Ribosome-binding factor A from Clostridium acetobutylicum belongs to a family of bacterial proteins that help the small ribosomal subunit mature. The site addressed here comprised a stretch of β-sheet, its adjoining loops and the helices on either side, and the binder was a 68-residue helical minibinder. Every structure described is a computed model of the two proteins together, and every outcome is a prediction drawn from such models, not a measurement.

Target sequence: MAKYRAGRINEEVKKAISSIIQNDIRDPRLTSMISVIKVDVTKDLRYAKAYVSILGDEAKKKETMDILKKSESFIRKELGYAVKLRYTPEVIIELDTSIEKGMHIDAILEKIKGSDKNDNR

Starting binder sequence: SYYKYLIVPHMIIVFDDPELIKLLRKWVESGFSKKVKKEIIKFIKENWEKNPPKGLKRAVKIALKLLQ

The two are predicted to dock like this:
């Protein structure tokens, strides 16, 4: 049984959910770039809130969000294979609009660097 | 409308690659010049088109479609 610190769990789950969205959801309407901005996993591991940004107009964003919301159970299932946690959290996908509101590149980099990442990438 | 300004932050977040981030910063600083855009396309094609980073195969295809 592996124990994770909260920051490591959030980052591991974020990477897994991003990969699942990019590769494993096989819906041909997923033609937009989808960015997982942040993942918050509750301390009891019951929920993983994934905040996503979608590159597209309002119709495309709505269509993409509908697909992602309907895929939450599939994403949870794949998350269980990708990250070995004591309990696989339920996945909740939420829309993030901070990029569209004019966030600068430096602010985005700070948001990404907020987790402790290995420099060997 | 969500054109070149929005593709940059999405690519930074999705790919999280230091060399790509350097090129994207250069592109912004150049005023989105065609020359630097071609450098970005070349980088992606040479390094990722046949060998995409793990979990990013679709993202590489989307990025090339948006840039080209």
């Amino acid at each position: 049984m592996a124990k994770y610190r909260a920051g490591r769990i959030n980052e591991e789950v974020k990477k897994a959910i991003s990969s699942i969205i990019q590769n494993d959801i096989r819906d041909p309407r997923l033609t937009s770039m989808i960015s997982v901005i942040k993942v918050d996993v509750t301390k009891d591991l019951r929920y993983a809130k994934a905040y996503v940004s979608i590159l597209g107009d309002e119709a495309k964003k709505k269509e993409t969000m509908d697909i992602l919301k309907k895929s939450e159970s599939f994403i949870r299932k794949e998350l269980g294979y990708a990250v070995k946690l004591r309990y696989t959290p339920e996945v909740i996908i939420e829309l993030d609009t901070s990029i569209e509101k004019g966030m600068h590149i430096d602010a985005i980099l700070e948001k990404i660097k907020g987790s402790d990442k290995n420099d060997n990438r | 409308s969500y054109y070149k300004y929005l593709i940059v932050p999405h690519m930074i977040i999705v790919f999280d690659d230091p060399e790509l981030i350097k090129l994207l910063r250069k592109w912004v600083e150049s005023g989105f010049s065609k020359k630097v855009k071609k450098e970005i396309i070349k980088f992606i094609k040479e390094n990722w088109e046949k060998n995409p980073p793990k979990g990013l195969k679709r993202a590489v295809k989307i990025a090339l479609k948006l840039l080209q």

At the outset, binder helix 1 lay across target Met33, Ser35, Leu55 and Ile99, while helix 4 met the target around Gln22 and the loop from Thr31 to Met33. Each mutant was made from, and compared with, the best binder up to that point, called the baseline.

The first mutant changed Leu6 to Ile, Val8 to Lys and Ala59 to Val. In helix 1, Leu6 had rested on target Glu100 and Val8 had no steady partner; in helix 4, Ala59 had grazed target Gln22 and Met33. The combination was expected to reduce affinity greatly. The binder could no longer be placed reliably, leaving no contacts to show which mutation was responsible.

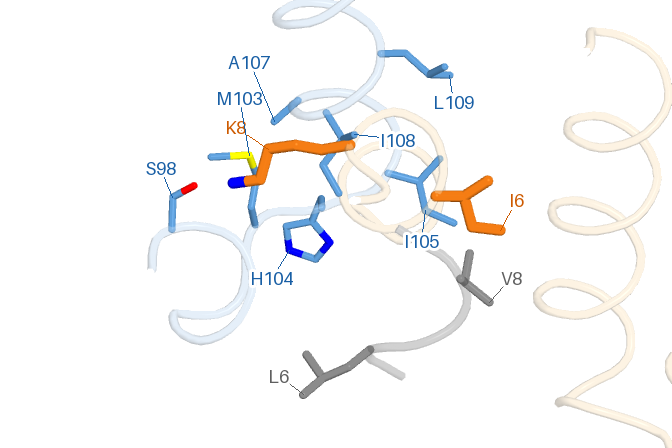
Leu6 to Ile and Val8 to Lys are overlaid on the earlier pose near target Met103, Ile105 and Ile108, with old side chains gray, new ones orange and target residues blue. Throughout, dashed lines are the polar contacts of just the one model drawn; the description keeps to bonds found in a majority of the models.

The next mutant combined Met11 to Leu, Val14 to Ile and Ala63 to Leu. All three original residues had touched target Met33, Ala63 only faintly, and Val14 had also met target Ser35. These mutations were expected to reduce affinity. Leu11 and Ile14 kept the same partners, but Leu63 made no steady contact, and binder His10 lost its packing against target Met33. The fit around that methionine may have depended on shape as well as hydrophobicity.

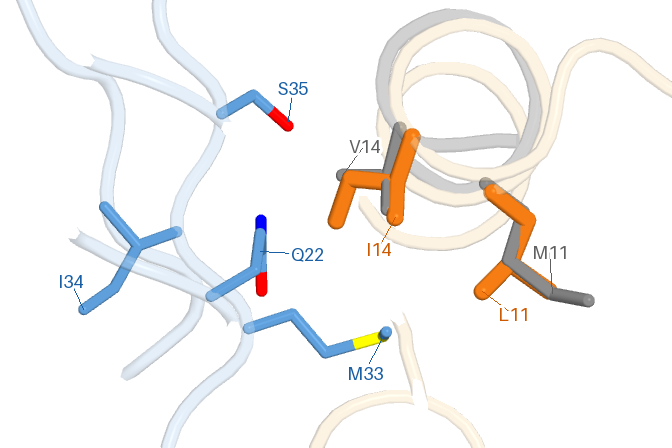
Val14 to Ile and Met11 to Leu are shown beside target Met33, Ile34 and Ser35.

Arg25 to Asn and Val28 to Ile, in helix 2, came with Arg58 to Gln in helix 4. Arg25 had brushed target Leu109, Val28 had leaned on target Ile105, and Arg58 had hydrogen-bonded to the backbone of target Ile21 while lying against Gln22. A reduction in affinity was expected. The binder shifted, Asn25 and Ile28 had no steady partners, and Gln58 only skimmed target Gln22 and Asn23. Losing the backbone bond was a plausible cause, although this mutant did not isolate it.

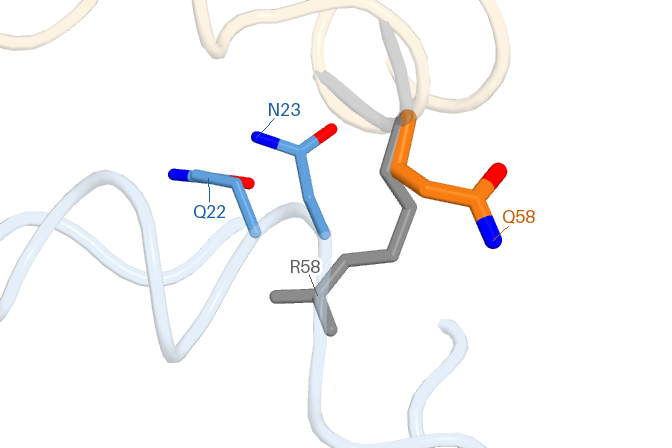
Arg58 to Gln appears near target Gln22 and Asn23, with the old binder laid onto the new pose.

Ile44 to Leu altered a helix 3 residue that had no lasting contact with the target. Affinity was expected to stay about the same, and the baseline was retained. Leu44 also stayed clear of the target, which probably explained why this conservative exchange mattered so little.

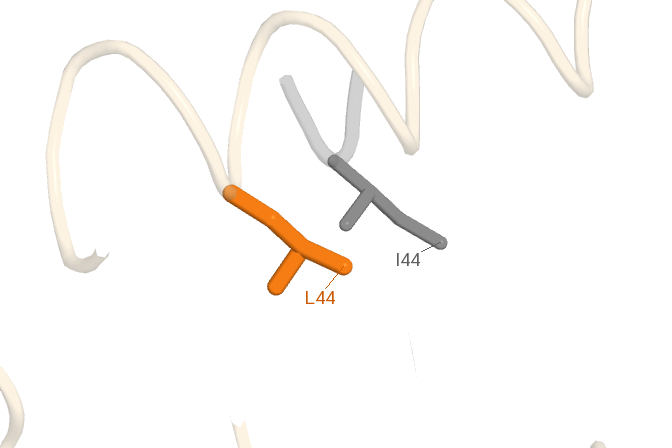
Ile44 to Leu is shown with no target residue close enough to draw.

Arg58 to Phe replaced the side chain that had bonded to the backbone of target Ile21 and rested on Gln22. This mutation was expected to reduce affinity sharply, and the model gave no dependable placement. Phenylalanine's side chain cannot donate a hydrogen bond, so the result suggested that arginine's polar tip helped to position helix 4.

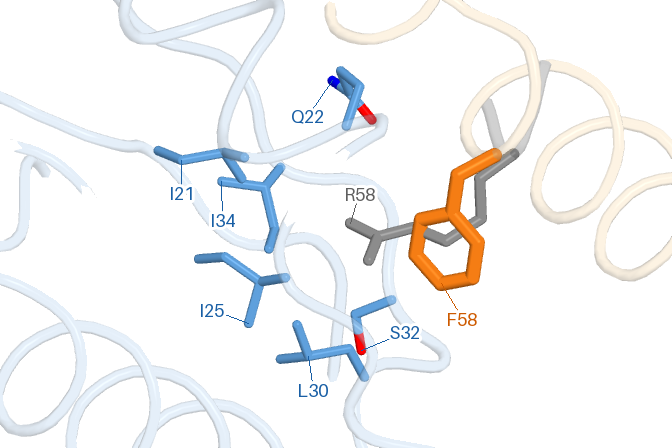
Arg58 to Phe is drawn with target Ile21, Gln22, Ile25 and Leu30.

Leu6 to Ile was then made alone, at the residue lying against target Glu100. It was expected to reduce affinity. Ile6 kept that partner and added target Leu55, and binder Arg25 reached target Ile112. However, binder Ile7 lost target Leu55, and binder Gly55 lost its backbone hydrogen bond to target Asn23. Isoleucine branches closer to the backbone than leucine, which may have changed how helix 1 was seated.

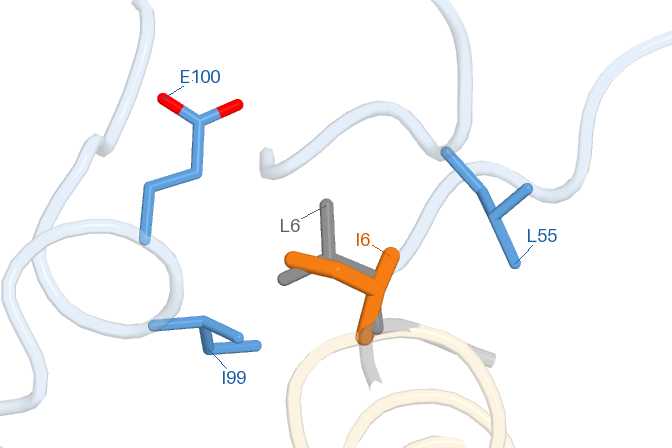
Leu6 to Ile is shown among target Leu55, Ile99 and Glu100.

Ala59 to Phe put an aromatic ring where a methyl group had lightly touched target Gln22 and Met33. Reduced affinity was the expected result, even though Phe59 made fuller contact with both residues. The contacts did not explain the loss.

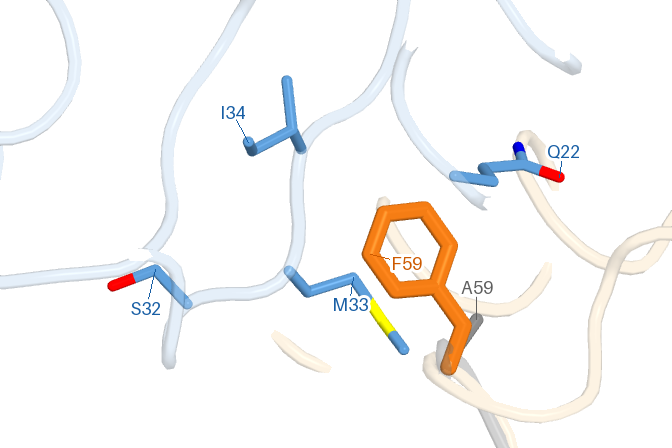
Ala59 to Phe appears beside target Gln22, Ser32, Met33 and Ile34.

Another mutant carried Tyr2 to His, Asp16 to Glu and Arg25 to Val. Tyr2 had lain on target Leu55 and Gly56, the loop residue Asp16 had no regular partner, and Arg25 had just reached target Leu109. Together they were expected to reduce affinity. His2 made no steady contact, Glu16 grazed target Lys14, and Val25 settled against target Leu109. Losing the tyrosine's packing may have outweighed these gains.

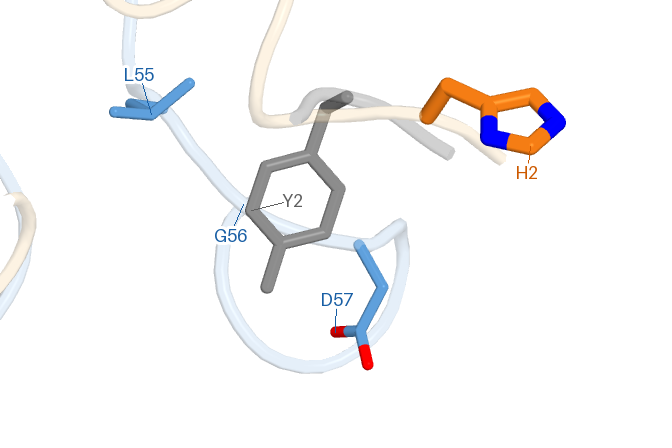
Tyr2 to His is shown near target Leu55, Gly56 and Asp57.

Asp16 to Arg, Ile62 to Val and Ala63 to Ser followed. Asp16 had made no steady contact, Ile62 had covered target Thr31, Ser32 and Met33, and Ala63 had skimmed that methionine. This set was expected to reduce affinity. Val62 and Ser63 preserved the earlier contacts, while Arg16 brought its positive charge close to target Lys14. Repulsion there, or thinner packing from the smaller valine, could have contributed.

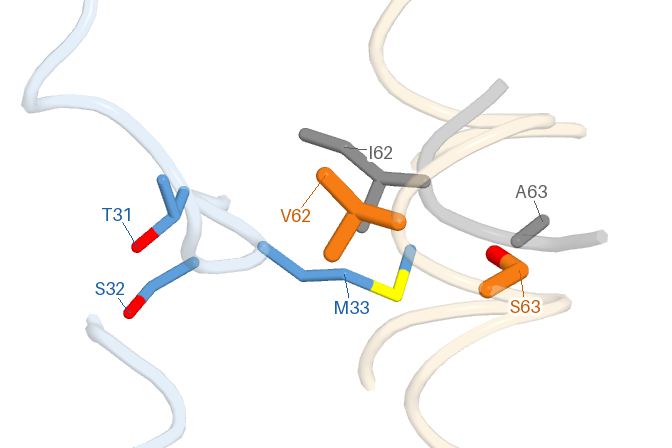
Ile62 to Val and Ala63 to Ser are drawn against target Thr31, Ser32 and Met33.

Tyr5 to Lys, Ala59 to Pro and Gln68 to Asn were made together. Of the old residues, only Ala59 had a regular contact, a faint one with target Gln22 and Met33. The mutant was expected to enhance affinity, and all three mutations entered the baseline. Pro59 sat against target Gln22, Lys5 brushed target Ile105, and Asn68 had no steady partner; binder Gly55 lost its bond to target Asn23. Proline may have steadied the early part of helix 4, but no single mutation could be credited.

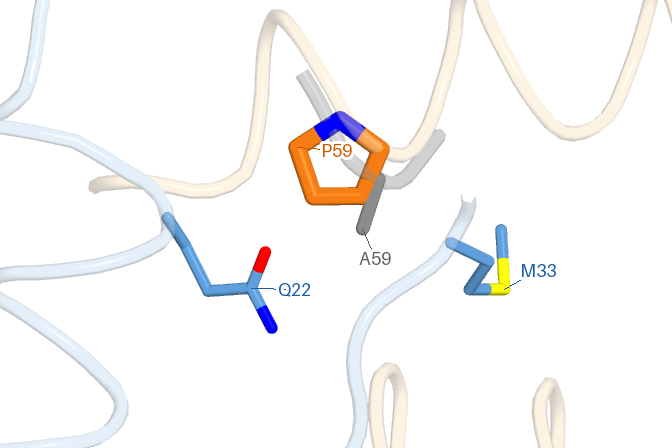
Ala59 to Pro is shown beside target Gln22 and Met33.

In this baseline Leu6 touched target Leu55, Ile99 and Glu100, and the next mutation was Leu6 to Phe. It was expected to reduce affinity substantially. Phe6 retained target Leu55 and Glu100 but lost Ile99. Taken with the isoleucine result, this suggested a space suited to leucine's particular shape.

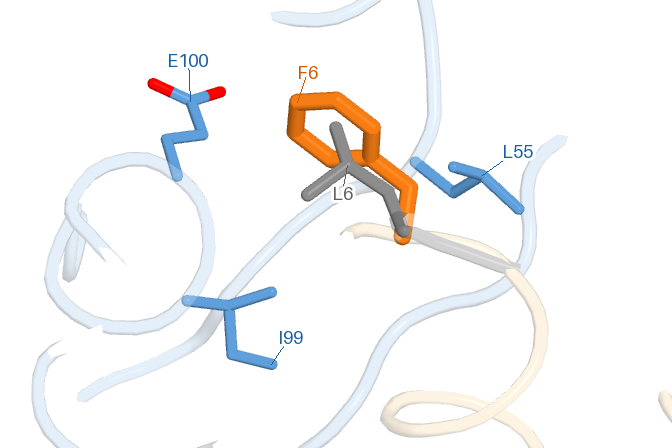
Leu6 to Phe appears with target Leu55, Ile99 and Glu100.

Arg58 to Tyr changed a residue that by then hydrogen-bonded to the backbones of target Ile21 and Ile25 and rested on Leu30. A large reduction in affinity was expected. Tyr58 bonded instead to the backbone of target Leu30. Binder Gly55 regained its bond to target Asn23, but binder Leu56 and Ile62 lost target Gln22 and Thr31, respectively. Like glutamine and phenylalanine, tyrosine apparently could not replace a long, charged side chain able to engage several backbone carbonyls.

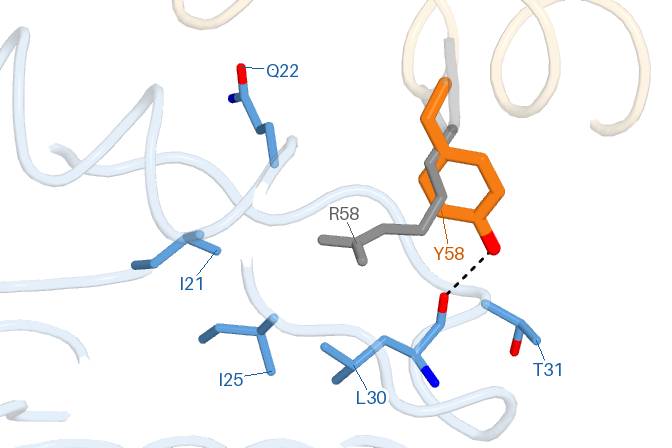
Arg58 to Tyr is shown with target Ile21, Gln22, Ile25, Leu30 and Thr31.

Leu6 to Lys was combined with Asp16 to Met and Ile21 to Ser. Leu6 had contacted target Leu55, Ile99 and Glu100, Asp16 had no stable partner, and binder Ile21 had leaned on target Ile112. The mutant was expected to reduce affinity severely, and no trustworthy arrangement of the complex emerged. Making two hydrophobic contact residues polar was a likely cause, though their effects could not be separated.

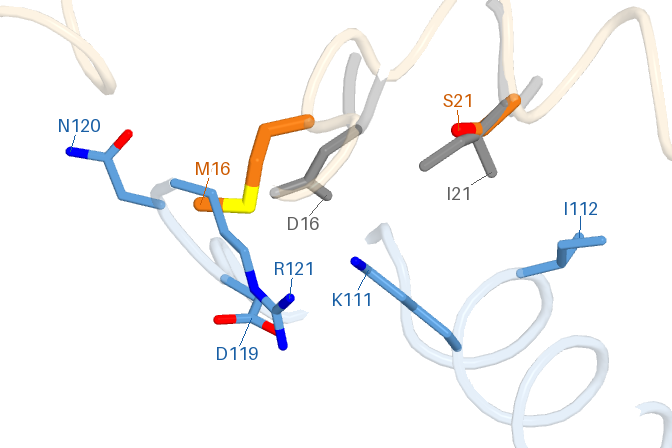
Asp16 to Met and Ile21 to Ser are overlaid on the earlier pose near target Lys111, Ile112 and Arg121.

Pro9 to Leu changed a helix 1 residue lying against target Ile99 and Ile108. It was expected to enhance affinity and was carried forward. Leu9 touched target Ile99 and Ile105. Binder Tyr2 gained packing with target Glu100 and a hydrogen bond to the backbone of Lys101, and binder Tyr3 reached target Leu55, although binder His10 lost target Ile99. Proline tends to distort the middle of a helix, so leucine probably offered both a more regular helix and a larger nonpolar surface for the target's isoleucines.

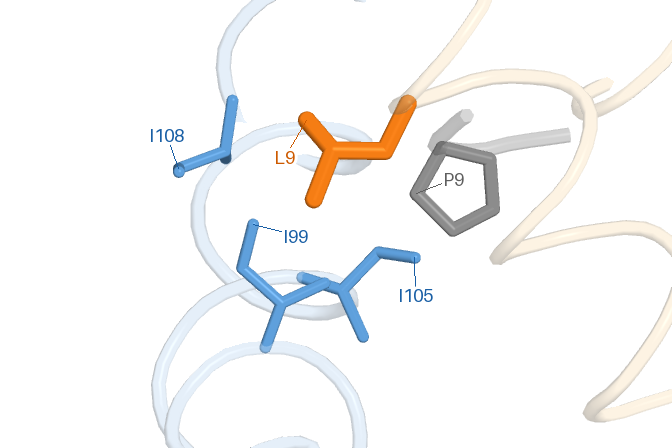
Pro9 to Leu is drawn among target Ile99, Ile105 and Ile108.

The next mutant joined Tyr3 to Glu, Lys5 to Glu and Pro59 to Tyr. Tyr3 had rested on target Leu55 and Pro59 on target Gln22, while Lys5 had come to touch target Ile105 and Leu109 and form a salt bridge with Asp106. These mutations were expected to reduce affinity greatly. Glu3 had no steady contact, and Glu5 kept only target Ile105. Tyr59 met target Gln22 and Met33 and bonded to the backbone of Ile34. Binder Arg58 exchanged its bond to target Ile25 for one to Leu30, binder Tyr2 lost its bond to target Lys101, and binder Leu6 left target Leu55. The lost salt bridge, poorer helix 1 packing and added bulk at position 59 were all possible causes.

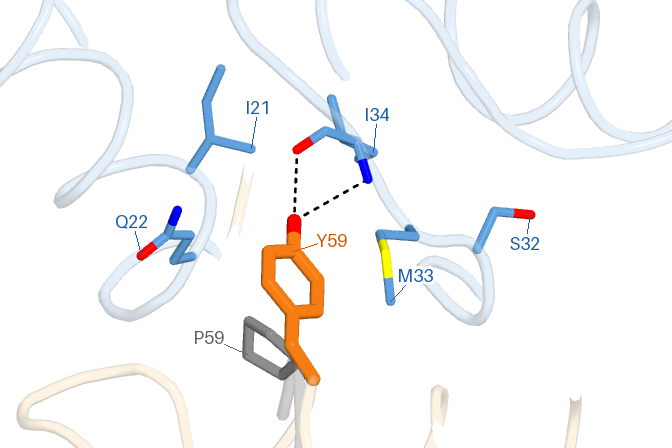
Pro59 to Tyr appears beside target Gln22, Met33 and Ile34.

Val14 to Thr introduced a hydroxyl into a side chain that had contacted target Met33 and Ser35. It was expected to reduce affinity. Thr14 stayed against target Met33 and hydrogen-bonded to Ser35, but that bond probably failed to repay the loss of nonpolar packing and the cost of removing water from the hydroxyl.

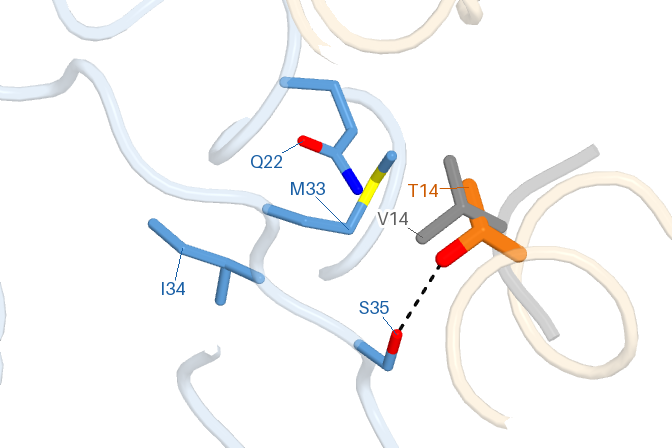
Val14 to Thr is shown with target Met33, Ile34 and Ser35.

His10 to Arg replaced a residue nestled among target Met33, Ser35, Ser53, Ile54 and Leu55, with a hydrogen bond to Ser53. The expected effect was a steep reduction in affinity, and the binder's position became uncertain. The compact imidazole ring likely fitted against the sheet in a way that the longer, charged arginine could not.

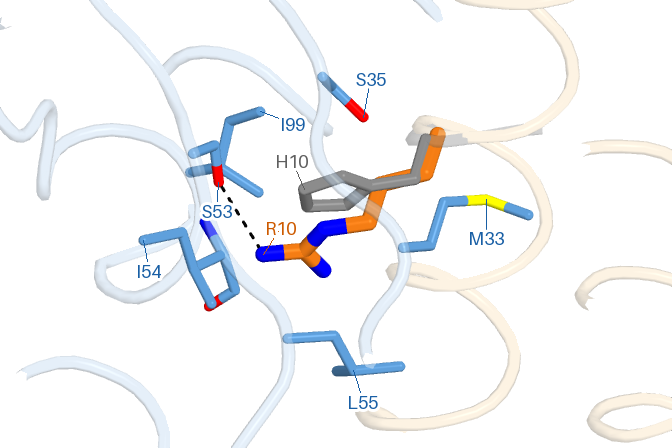
His10 to Arg is drawn with target Met33, Ser35, Ser53, Ile54 and Leu55.

Arg25 to Glu reversed the charge of a residue that by then lay against target Ile112 and bonded to its backbone. The mutant was expected to enhance affinity and became the baseline. Glu25 rested against target Lys113, and binder Lys54 gained a backbone hydrogen bond to target Asn23. A negative charge plausibly suited this lysine-bearing stretch of the target, although no salt bridge appeared in the model.

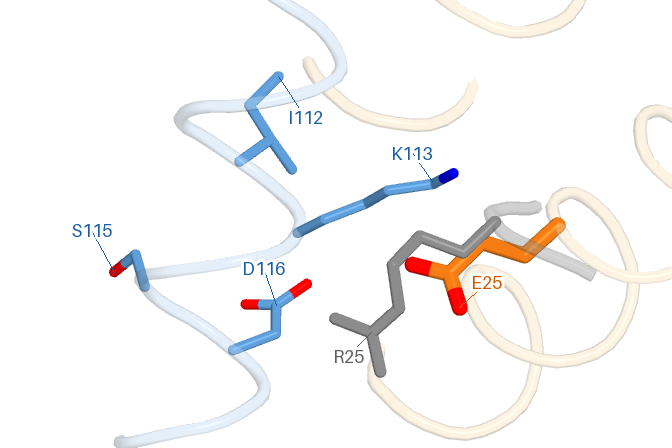
Arg25 to Glu is shown near target Ile112, Lys113, Ser115 and Asp116.

That mutant was the best design overall. It carried Tyr5 to Lys, Pro9 to Leu, Arg25 to Glu, Ala59 to Pro and Gln68 to Asn, which together were expected to enhance affinity greatly over the starting binder, and its interface was modeled with confidence.

Final binder sequence: SYYKKLIVLHMIIVFDDPELIKLLEKWVESGFSKKVKKEIIKFIKENWEKNPPKGLKRPVKIALKLLN

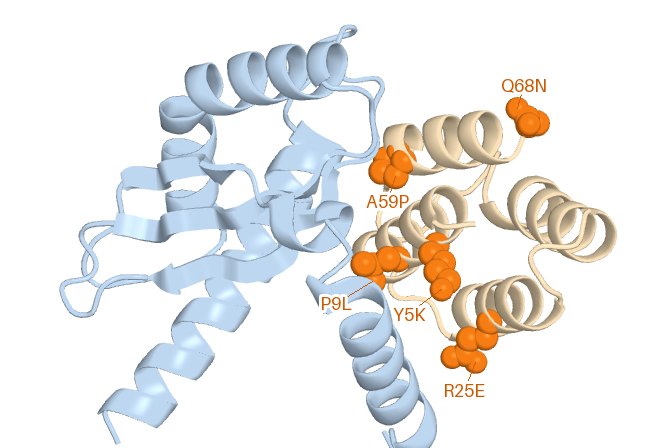
The final complex is shown with the target pale blue, the binder pale orange and the side chains that differ from the start as orange spheres.

The predictions favored a binder anchored through helices 1 and 4. Helix 1 did best with histidine at position 10, hydrogen-bonding to target Ser35 and Ser53, leucines at 6 and 9 against the hydrophobic surface of target Leu55, Ile99 and Ile105, and valine at 14 beside target Met33. Helix 4 did best with arginine at 58, bonding to the backbones of target Ile21 and Ile25. In helix 2, glutamate was preferred to arginine at 25, near target Lys113. Other features were supported only by contacts and combined mutations: tyrosines at 2 and 3, lysine at 5 opposite target Asp106, proline at 59 on target Gln22, and isoleucine at 62 over the target's Thr31 to Met33 loop.

The predictions disfavored replacing binder Arg58 or His10, reshaping Leu6, keeping proline at 9, making position 14 polar, or placing an aromatic ring at 59. Extra packing or a new hydrogen bond was not enough by itself to raise predicted affinity, and every gain came with binder Leu6, His10 and Arg58 left in place.